The surface covered by the binder was mostly helical, with aromatic and aliphatic side chains lying among polar ones and a cluster of charged residues to one side. It belonged to a probable DNA alkylation repair enzyme from the thiotrophic gill symbiont of Bathymodiolus heckerae.

The target, possibly a single domain of that enzyme: MVYQYQAGNQHEVFNYYINNLQAVNNWDLVDYSTPQIIGNYLFNYPAQLPILDDWGTSSNLWHRRIAIVSTFAFIKQANFEPTLRIGKLLLNDKEDLIHKALGWMLREIYKKNSNVCVAFLQENYAQLPRTTLRYAIERMQEDERLRYLKGVF

The starting design, an 83-residue helical minibinder: SPEEEAKGAEEFLKNVVGVVKNREEKIKFLKELIALFKEVKEMLKEYAEDAKGTKDGEEYEREVVMVQYVIEFLEKLLKEAQQ

Computed backbone of the complex, before any changes:
């Protein structure tokens, strides 16, 4: 399931994943691989991207987590728009697993382009869960990190 | 244990691989999947080093071991498909 996966079975594999998401969200380990498989498929078939919006607004916690973490495939290619768009849907989410997932993706954005990450943090600071903030700023120098914790950036 | 926790992932991935019926396509898919999990392993090792000395770092190290079991399982499936 890499960028250049071109065997004729990509659609069948993707369909298996989406039809068996319940099995996926029972495994901590699958959490790291399933978003890359789904994300890589969506990177290759962008007409299917709206499924992430559907999942990001789902009542199912694992759908919402998969929605945001699947955007990692785009972050790796310095395309941050899917993460920022789905991330805004999740700002008021109540689940710790969602706070951590969004924070994780923002941290990965920071590593690729710190300006994009900090713009998102500043624009959405009032709604941002504290766990999400803490995860997102983990790679900042200490003085900058403390400014973000205090909201005086 | 990491080995027991890996079993669920191994079973799911065996089923995913089973969707691919053509032998040559299955072999290609398994090689790509192994490469993916090797990337995941290296990512988790980086996370573990970054969080060294914390509870999160210990969890990342445990997950590295789990991913190694998954890689070995997929390599076994690859050998079987190549026979």
């Amino acid at each position: 399931m890499v960028y250049q996966y071109q065997a004729g079975n990509q659609h069948e594999v993707f369909n298996y994943y989406i039809n068996n998401l319940q099995a996926v969200n029972n495994w901590d380990l699958v959490d790291y691989s399933t978003p890359q498989i789904i994300g890589n498929y969506l990177f290759n078939y962008p007409a299917q991207l709206p499924i992430l919006d559907d999942w990001g607004t789902s009542s199912n916690l694992w759908h919402r987590r998969i929605a945001i973490v699947s955007t990692f495939a785009f972050i790796k290619q310095a395309n941050f728009e899917p993460t920022l768009r789905i991330g805004k849907l999740l700002l008021n989410d109540k689940e710790d697993l969602i706070h951590k997932a969004l924070g994780w993706m923002l941290r990965e954005i920071y590593k690729k382009n710190s300006n994009v990450c900090v713009a998102f943090l500043q624009e959405n600071y009032a709604q941002l869960p504290r766990t999400t903030l803490r995860y997102a700023i983990e790679r900042m120098q200490e003085d900058e990190r403390l400014r973000y914790l205090k909201g005086v950036f | 244990s990491p080995e027991e926790e890996a079993k669920g992932a191994e079973e799911f991935l065996k089923n995913v691989v089973g969707v691919v019926k053509n032998r040559e396509e299955k072999i290609k898919f398994l090689k790509e999947l192994i490469a993916l999990f090797k990337e995941v392993k290296e990512m988790l090792k980086e996370y573990a080093e970054d969080a060294k000395g914390t509870k999160d770092g210990e969890e990342y190290e445990r997950e590295v071991v789990m991913v190694q079991y998954v890689i070995e399982f997929l390599e076994k499936l690859l050998k079987e498909a190549q026979q």

Binding was never measured; every structure and outcome here came from a predictive model. Each design was built on, and compared with, the best one so far, called the baseline. Residues belong to the binder unless marked as the target's.

The first design put tyrosine in place of Leu44, which rested against target Tyr32 from the second helix. It ranked lower. The new ring only grazed target Asp31, Tyr32 and Trp104, while Met43 and Glu63 lost their packing against target Tyr32. Despite gains elsewhere, the extra bulk seemed to unsettle this cluster.

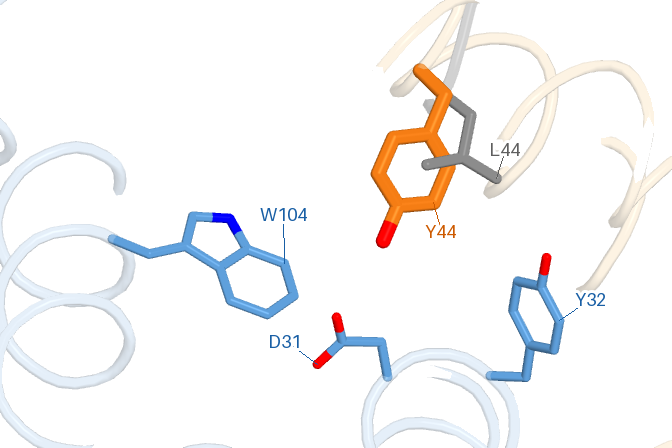
Tyrosine (orange) in place of Leu44 (gray), with target Asp31, Tyr32 and Trp104 (blue). Here and below, any dashes link polar atoms that lie close in one sampled model; the text goes by what most predictions agree on, which may be fewer bonds.

Next came leucine in place of Glu11, valine in place of Asn15 and phenylalanine in place of Leu33. Glu11 had no lasting contact, Asn15 lay against target Tyr16, and Leu33 brushed target Ile37. Predicted binding was far weaker. The binder could not be placed reliably, and no single change could be blamed.

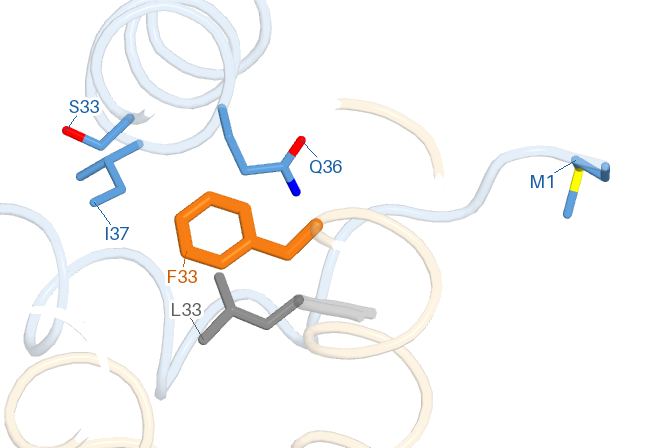
Phenylalanine in place of Leu33, with target Ser33, Gln36 and Ile37.

Isoleucine in place of Glu39 removed a second-helix acid that just reached target Gln36 and Lys76. The change was computed to be highly unfavorable. No dependable bound structure emerged to explain this, although the position may prefer a polar or acidic side chain.

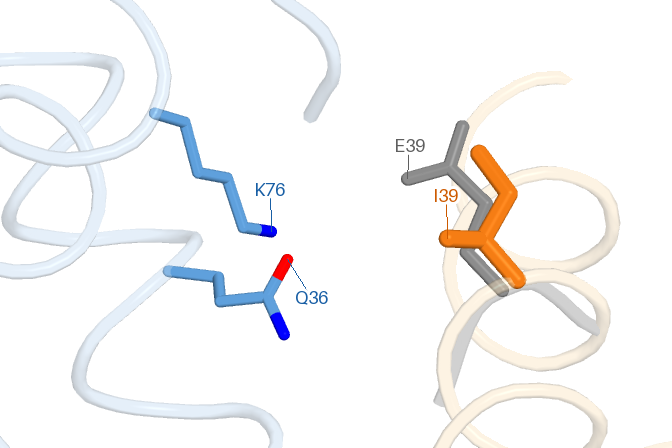
Isoleucine in place of Glu39, overlaid on the baseline pose with target Gln36 and Lys76.

Aspartate in place of Glu25 shortened an acid that skimmed target Asn9 from early in the second helix. The ranking was essentially unchanged. Aspartate met target Gln6 and hydrogen-bonded to target Asn9, perhaps gaining little over bonding to water.

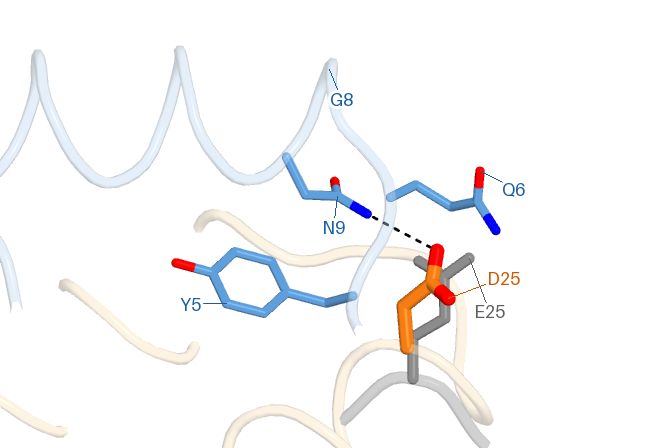
Aspartate in place of Glu25, with target Tyr5, Gln6 and Asn9.

In the third helix, arginine went in place of Tyr60, which lightly touched target Tyr32 and Arg107. This design was predicted to bind worse. Arginine found no stable partner, and packing against target Tyr5 and Arg139 was lost elsewhere. Repulsion from target Arg107 may have contributed.

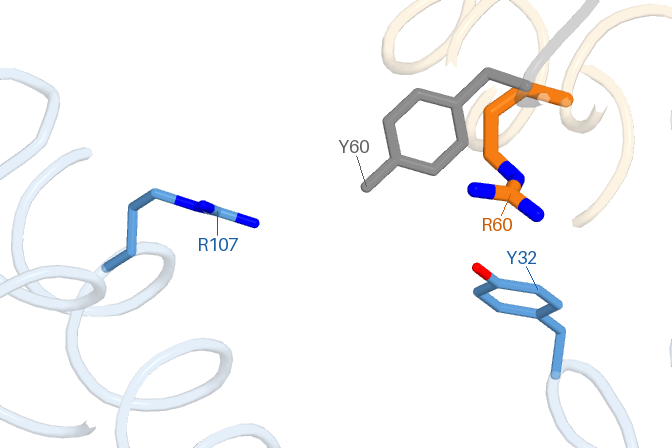
Arginine in place of Tyr60, with target Tyr32 and Arg107.

Proline in place of Tyr60 removed the same lightly engaged ring. It ranked far lower. Proline made no lasting contact, and Tyr47 lost its hydrogen bonds to target Trp104 and Glu108. Lacking a backbone amide hydrogen, proline probably distorted the helix.

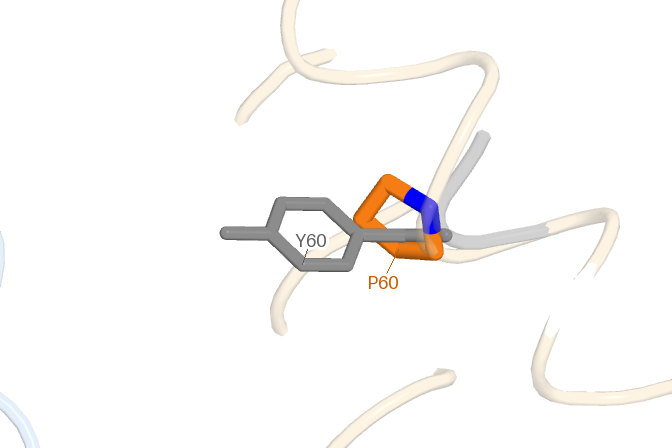
Proline in place of Tyr60, with the old binder overlaid on the new pose.

Tyrosine was then tried in place of Met43, which bridged target Tyr32 and Phe72 from the second helix. Predicted binding was weaker. The ring lay against target Phe72 and Lys76, but neither it nor Glu63 packed against target Tyr32. Flexible methionine apparently fitted that space better.

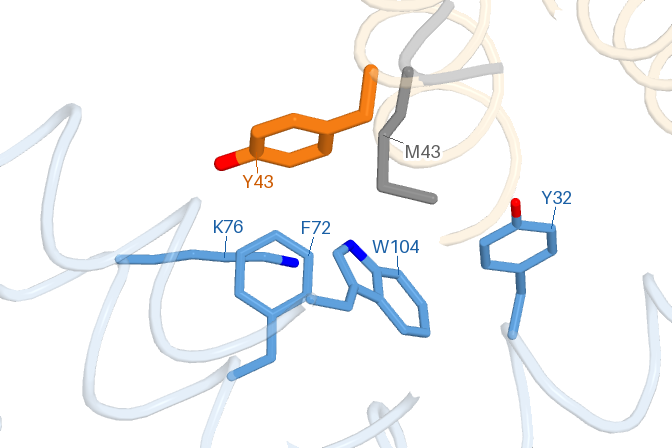
Tyrosine in place of Met43, with target Tyr32, Phe72 and Lys76.

Leucine in place of Val67 enlarged a third-helix residue seated on target Leu29. This was computed to be unfavorable. Leucine only grazed target Tyr32, the binder shifted, and Met43 came away from target Tyr32 and Phe72, suggesting little spare room at position 67.

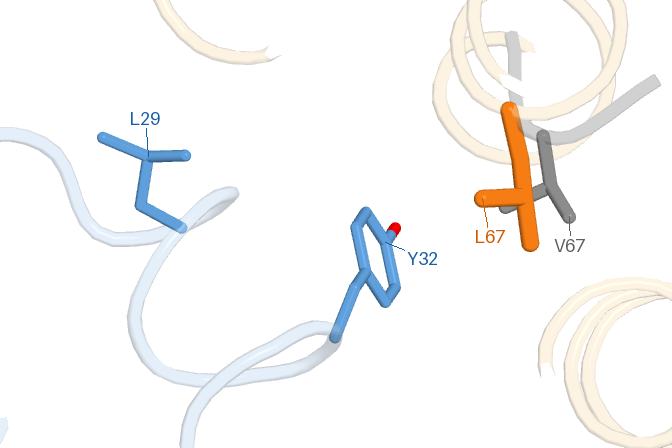
Leucine in place of Val67, with target Leu29 and Tyr32.

Arginine in place of Leu13 altered a first-helix residue in marginal contact with target Tyr17. The design ranked far lower. No reliable complex was obtained; possibly the charge disrupted hydrophobic packing within the binder itself.

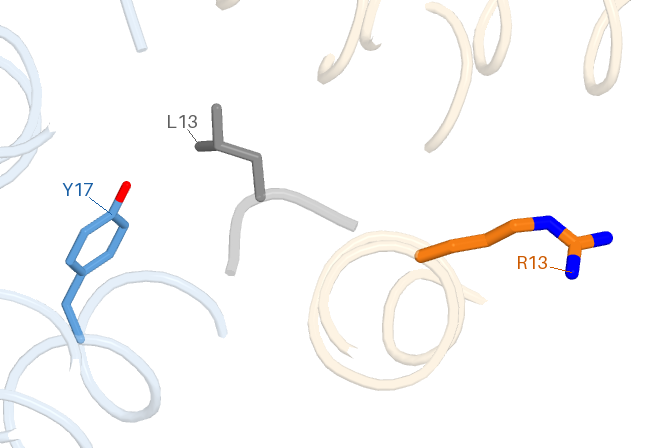
Arginine in place of Leu13, overlaid on the baseline pose with target Tyr17.

Arginine also went in place of Phe29, a second-helix ring lying against target Tyr5 and Val13. It was predicted to bind worse. Only the valine contact survived, and Val20 and Glu32 lost their packing too. This largely nonpolar patch probably suited a ring better than a charge.

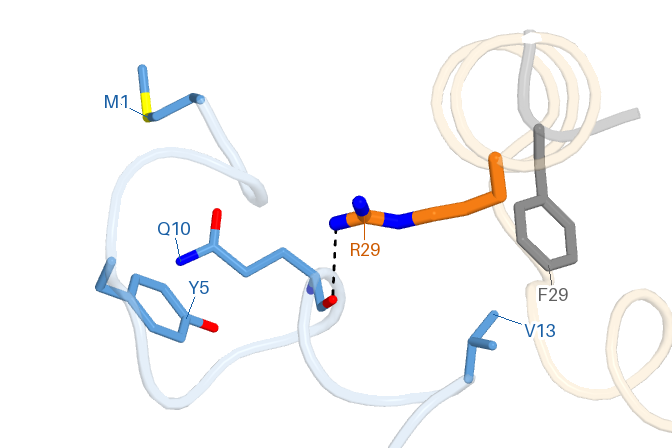
Arginine in place of Phe29, with target Tyr5, Gln10 and Val13.

Another design combined phenylalanine in place of Ala9, glutamate in place of Lys28 and aspartate in place of Glu63, one in each helix. Ala9 had touched target Trp27 and Leu29, Lys28 had brushed target Gln6, and Glu63 had packed against and hydrogen-bonded to target Tyr32. Predicted binding was stronger, and this became the baseline. Phe9 spread across target Val24, Leu29 and Ser33, while Phe12 gained target Leu21 and Met66 gained target Asn26. Glu28 had no steady partner, and Asp63 kept its hold on target Tyr32 despite the like charge of target Asp28 nearby. Greater hydrophobic burial was a plausible cause, but no change was tested alone.

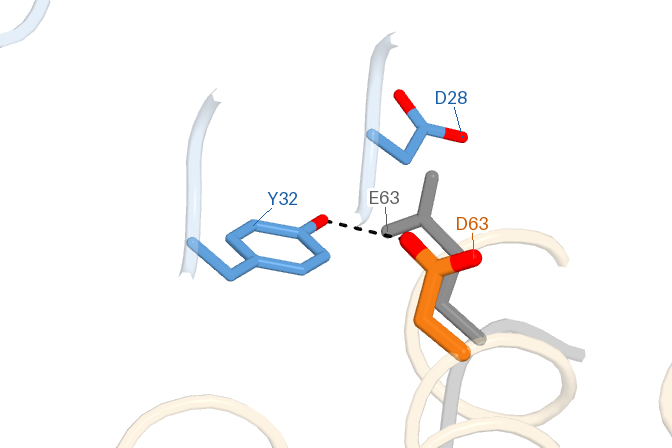
Aspartate in place of Glu63, with target Asp28 and Tyr32.

Threonine went in place of Glu25, which now lay against target Gln6 and hydrogen-bonded to target Asn9. The change was computed to be neutral. Threonine merely skimmed those residues and target Tyr5, again suggesting that these contacts mattered little.

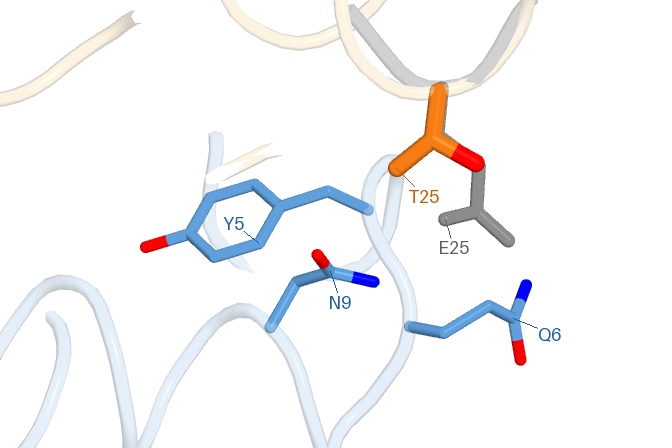
Threonine in place of Glu25, with target Tyr5, Gln6 and Asn9.

Glutamate in place of Tyr47 came with tyrosine in place of both Asp50 and Asp63. Tyr47 had hydrogen-bonded to target Trp104 and Glu108, Asp50 had formed a salt bridge with target Arg139, and Asp63 had held target Tyr32. The design ranked lower. Glu47 paired with target Lys111 and Arg139, Tyr50 leaned on that arginine, and Tyr63 turned to target Asp28 and Leu29. The new contacts apparently did not repay the lost ones.

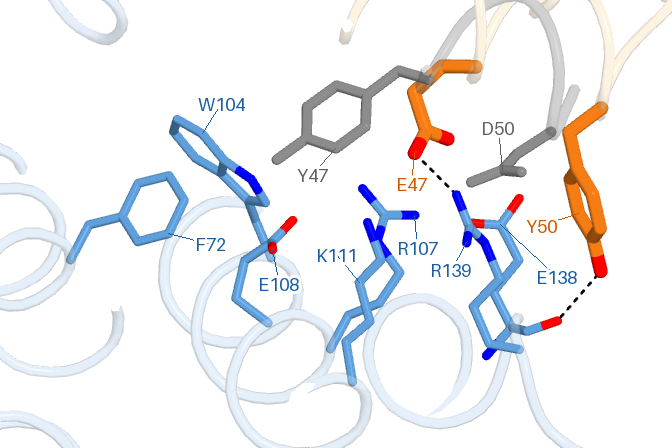
Glutamate in place of Tyr47 and tyrosine in place of Asp50, with target Trp104, Glu108, Lys111 and Arg139.

Serine went in place of Leu36, which rested on target Gln36 midway along the second helix. This design was predicted to bind better and became the baseline. Serine kept the contact and added a hydrogen bond, while Glu5 gained one to target Asn26. A hydroxyl probably matched the glutamine's amide better than a hydrocarbon did.

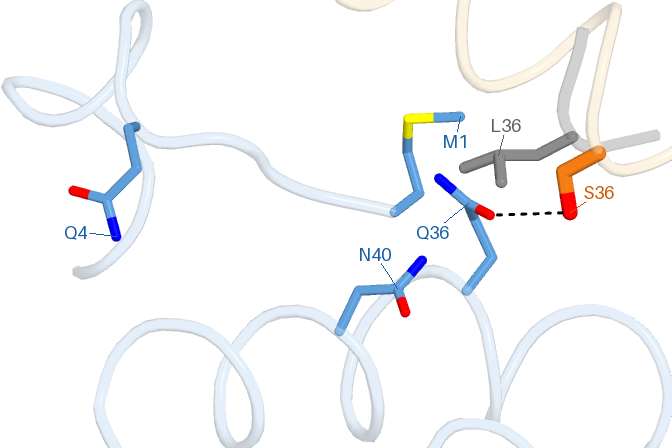
Serine in place of Leu36, with target Gln36 and Asn40.

Leucine in place of Glu25, histidine in place of Ser36 and leucine in place of Met66 followed. On the target, their old partners were Gln6 and Asn9 for the first, Gln36 for the second, and Asn26 and Leu29 for the third. Predicted binding was similar. His36 preserved the hydrogen bond to target Gln36 and added one to the backbone of target Tyr32, and salt bridges appeared elsewhere. Both leucines made less contact, however, and Met43 left target Tyr32, so gains and losses may have cancelled.

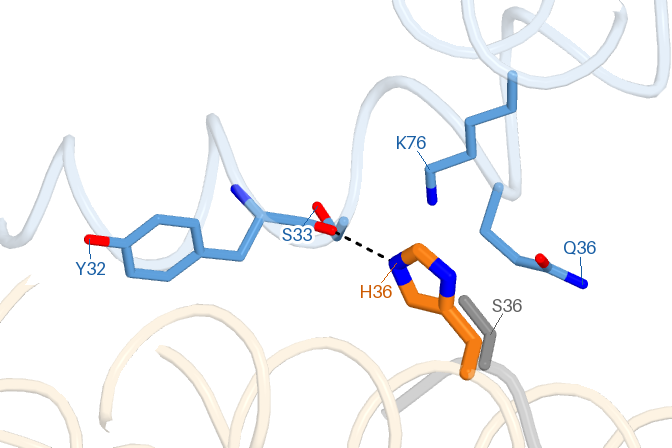
Histidine in place of Ser36, with target Tyr32, Ser33 and Gln36.

Isoleucine in place of Val16 was joined by aspartate in place of both Glu28 and Glu39. Val16 had lain against target Tyr16, Glu28 had no regular partner, and Glu39 had grazed target Lys76. The ranking hardly moved. Ile16 also reached target Tyr17, while neither aspartate engaged the target. These conservative changes probably preserved the chemistry that mattered.

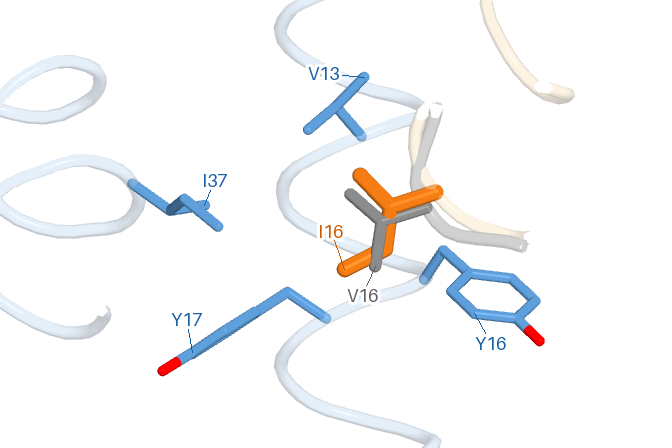
Isoleucine in place of Val16, with target Val13, Tyr16 and Tyr17.

Then came tyrosine in place of Val20, isoleucine in place of Glu25 and lysine in place of Tyr47. Val20, in a loop, had touched target Asn9; Glu25 had engaged target Gln6 and Asn9; and Tyr47 had bonded to target Trp104 and Glu108. The combination was computed to be strongly unfavorable. Tyr20 added target Val13, which Phe29 lost, and Ile25 made only glancing contact. Lys47 lost the tyrosine's hydrogen bonds and sat near the positive charge of target Arg107, a likely contributor, though not tested alone.

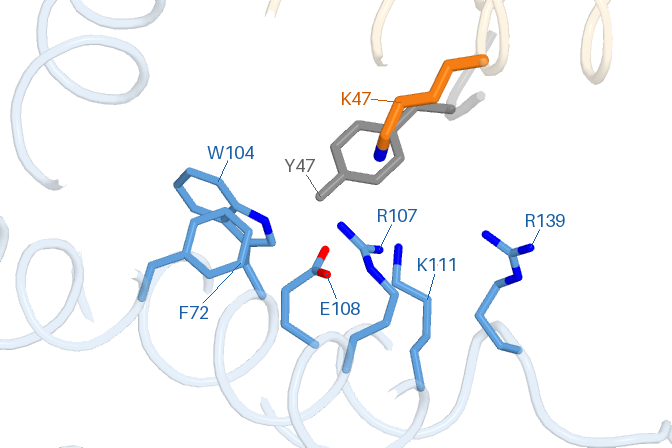
Lysine in place of Tyr47, with target Trp104, Arg107 and Glu108.

Asparagine in place of Lys21 altered a loop residue that just reached target Asn9. Predicted binding stayed about the same. Asparagine made no lasting contact, as might be expected at the rim of the interface.

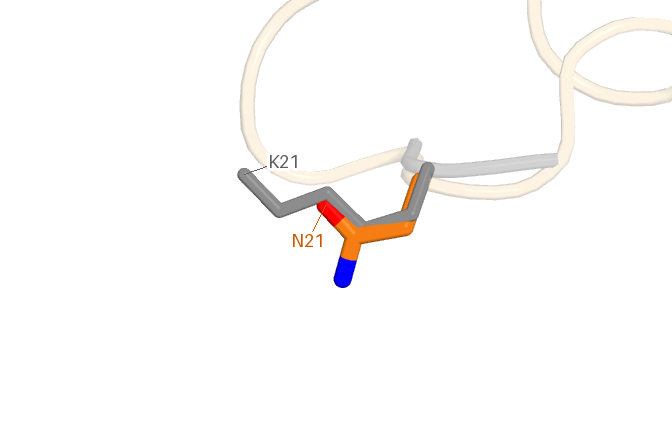
Asparagine in place of Lys21.

The best design overall therefore carried phenylalanine in place of Ala9, glutamate in place of Lys28, serine in place of Leu36 and aspartate in place of Glu63. It ranked far higher than the start, and its interface was modelled with confidence.

Its sequence: SPEEEAKGFEEFLKNVVGVVKNREEKIEFLKELIASFKEVKEMLKEYAEDAKGTKDGEEYERDVVMVQYVIEFLEKLLKEAQQ

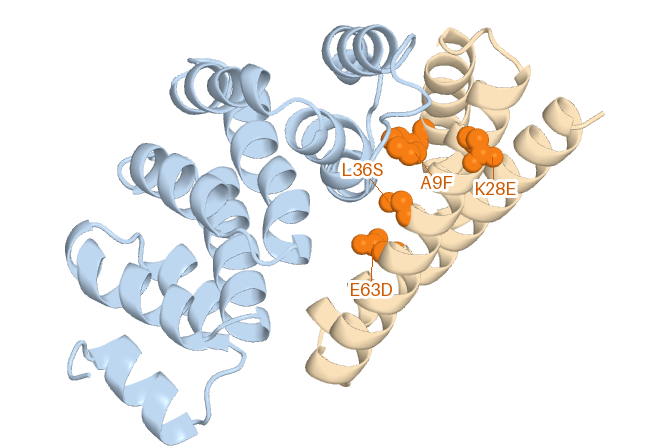
The final complex, with the target pale blue, the binder pale orange and the changed side chains as orange spheres.

Against this target, the predictions favored a hydrophobic first-helix face, with Phe9 over target Val24 and Leu29, Phe12 against target Tyr17 and Leu21, and valine or isoleucine at position 16 beside target Tyr16. They favored keeping Phe29 against target Val13, and surrounding target Tyr32 with Val40, Met43, Leu44, Val67 and a hydrogen-bonding acid at position 63. The preferred polar contacts were a hydrogen-bonding side chain at position 36 for target Gln36, Tyr47 for target Trp104 and Glu108, and Asp50 for target Arg139, although positions 9, 16, 47, 50 and 63 were varied only in combination.

Positions 21 and 25 tolerated substitution. The predictions argued against larger side chains at 43, 44 and 67, arginine at 13, 29 or 60, proline at 60, isoleucine at 39, and combinations that put a charge at 47. Leu13, Glu39 and Tyr60 hardly met the target, yet replacing them could sharply weaken predicted binding, so light contact did not mean that a position was free to change.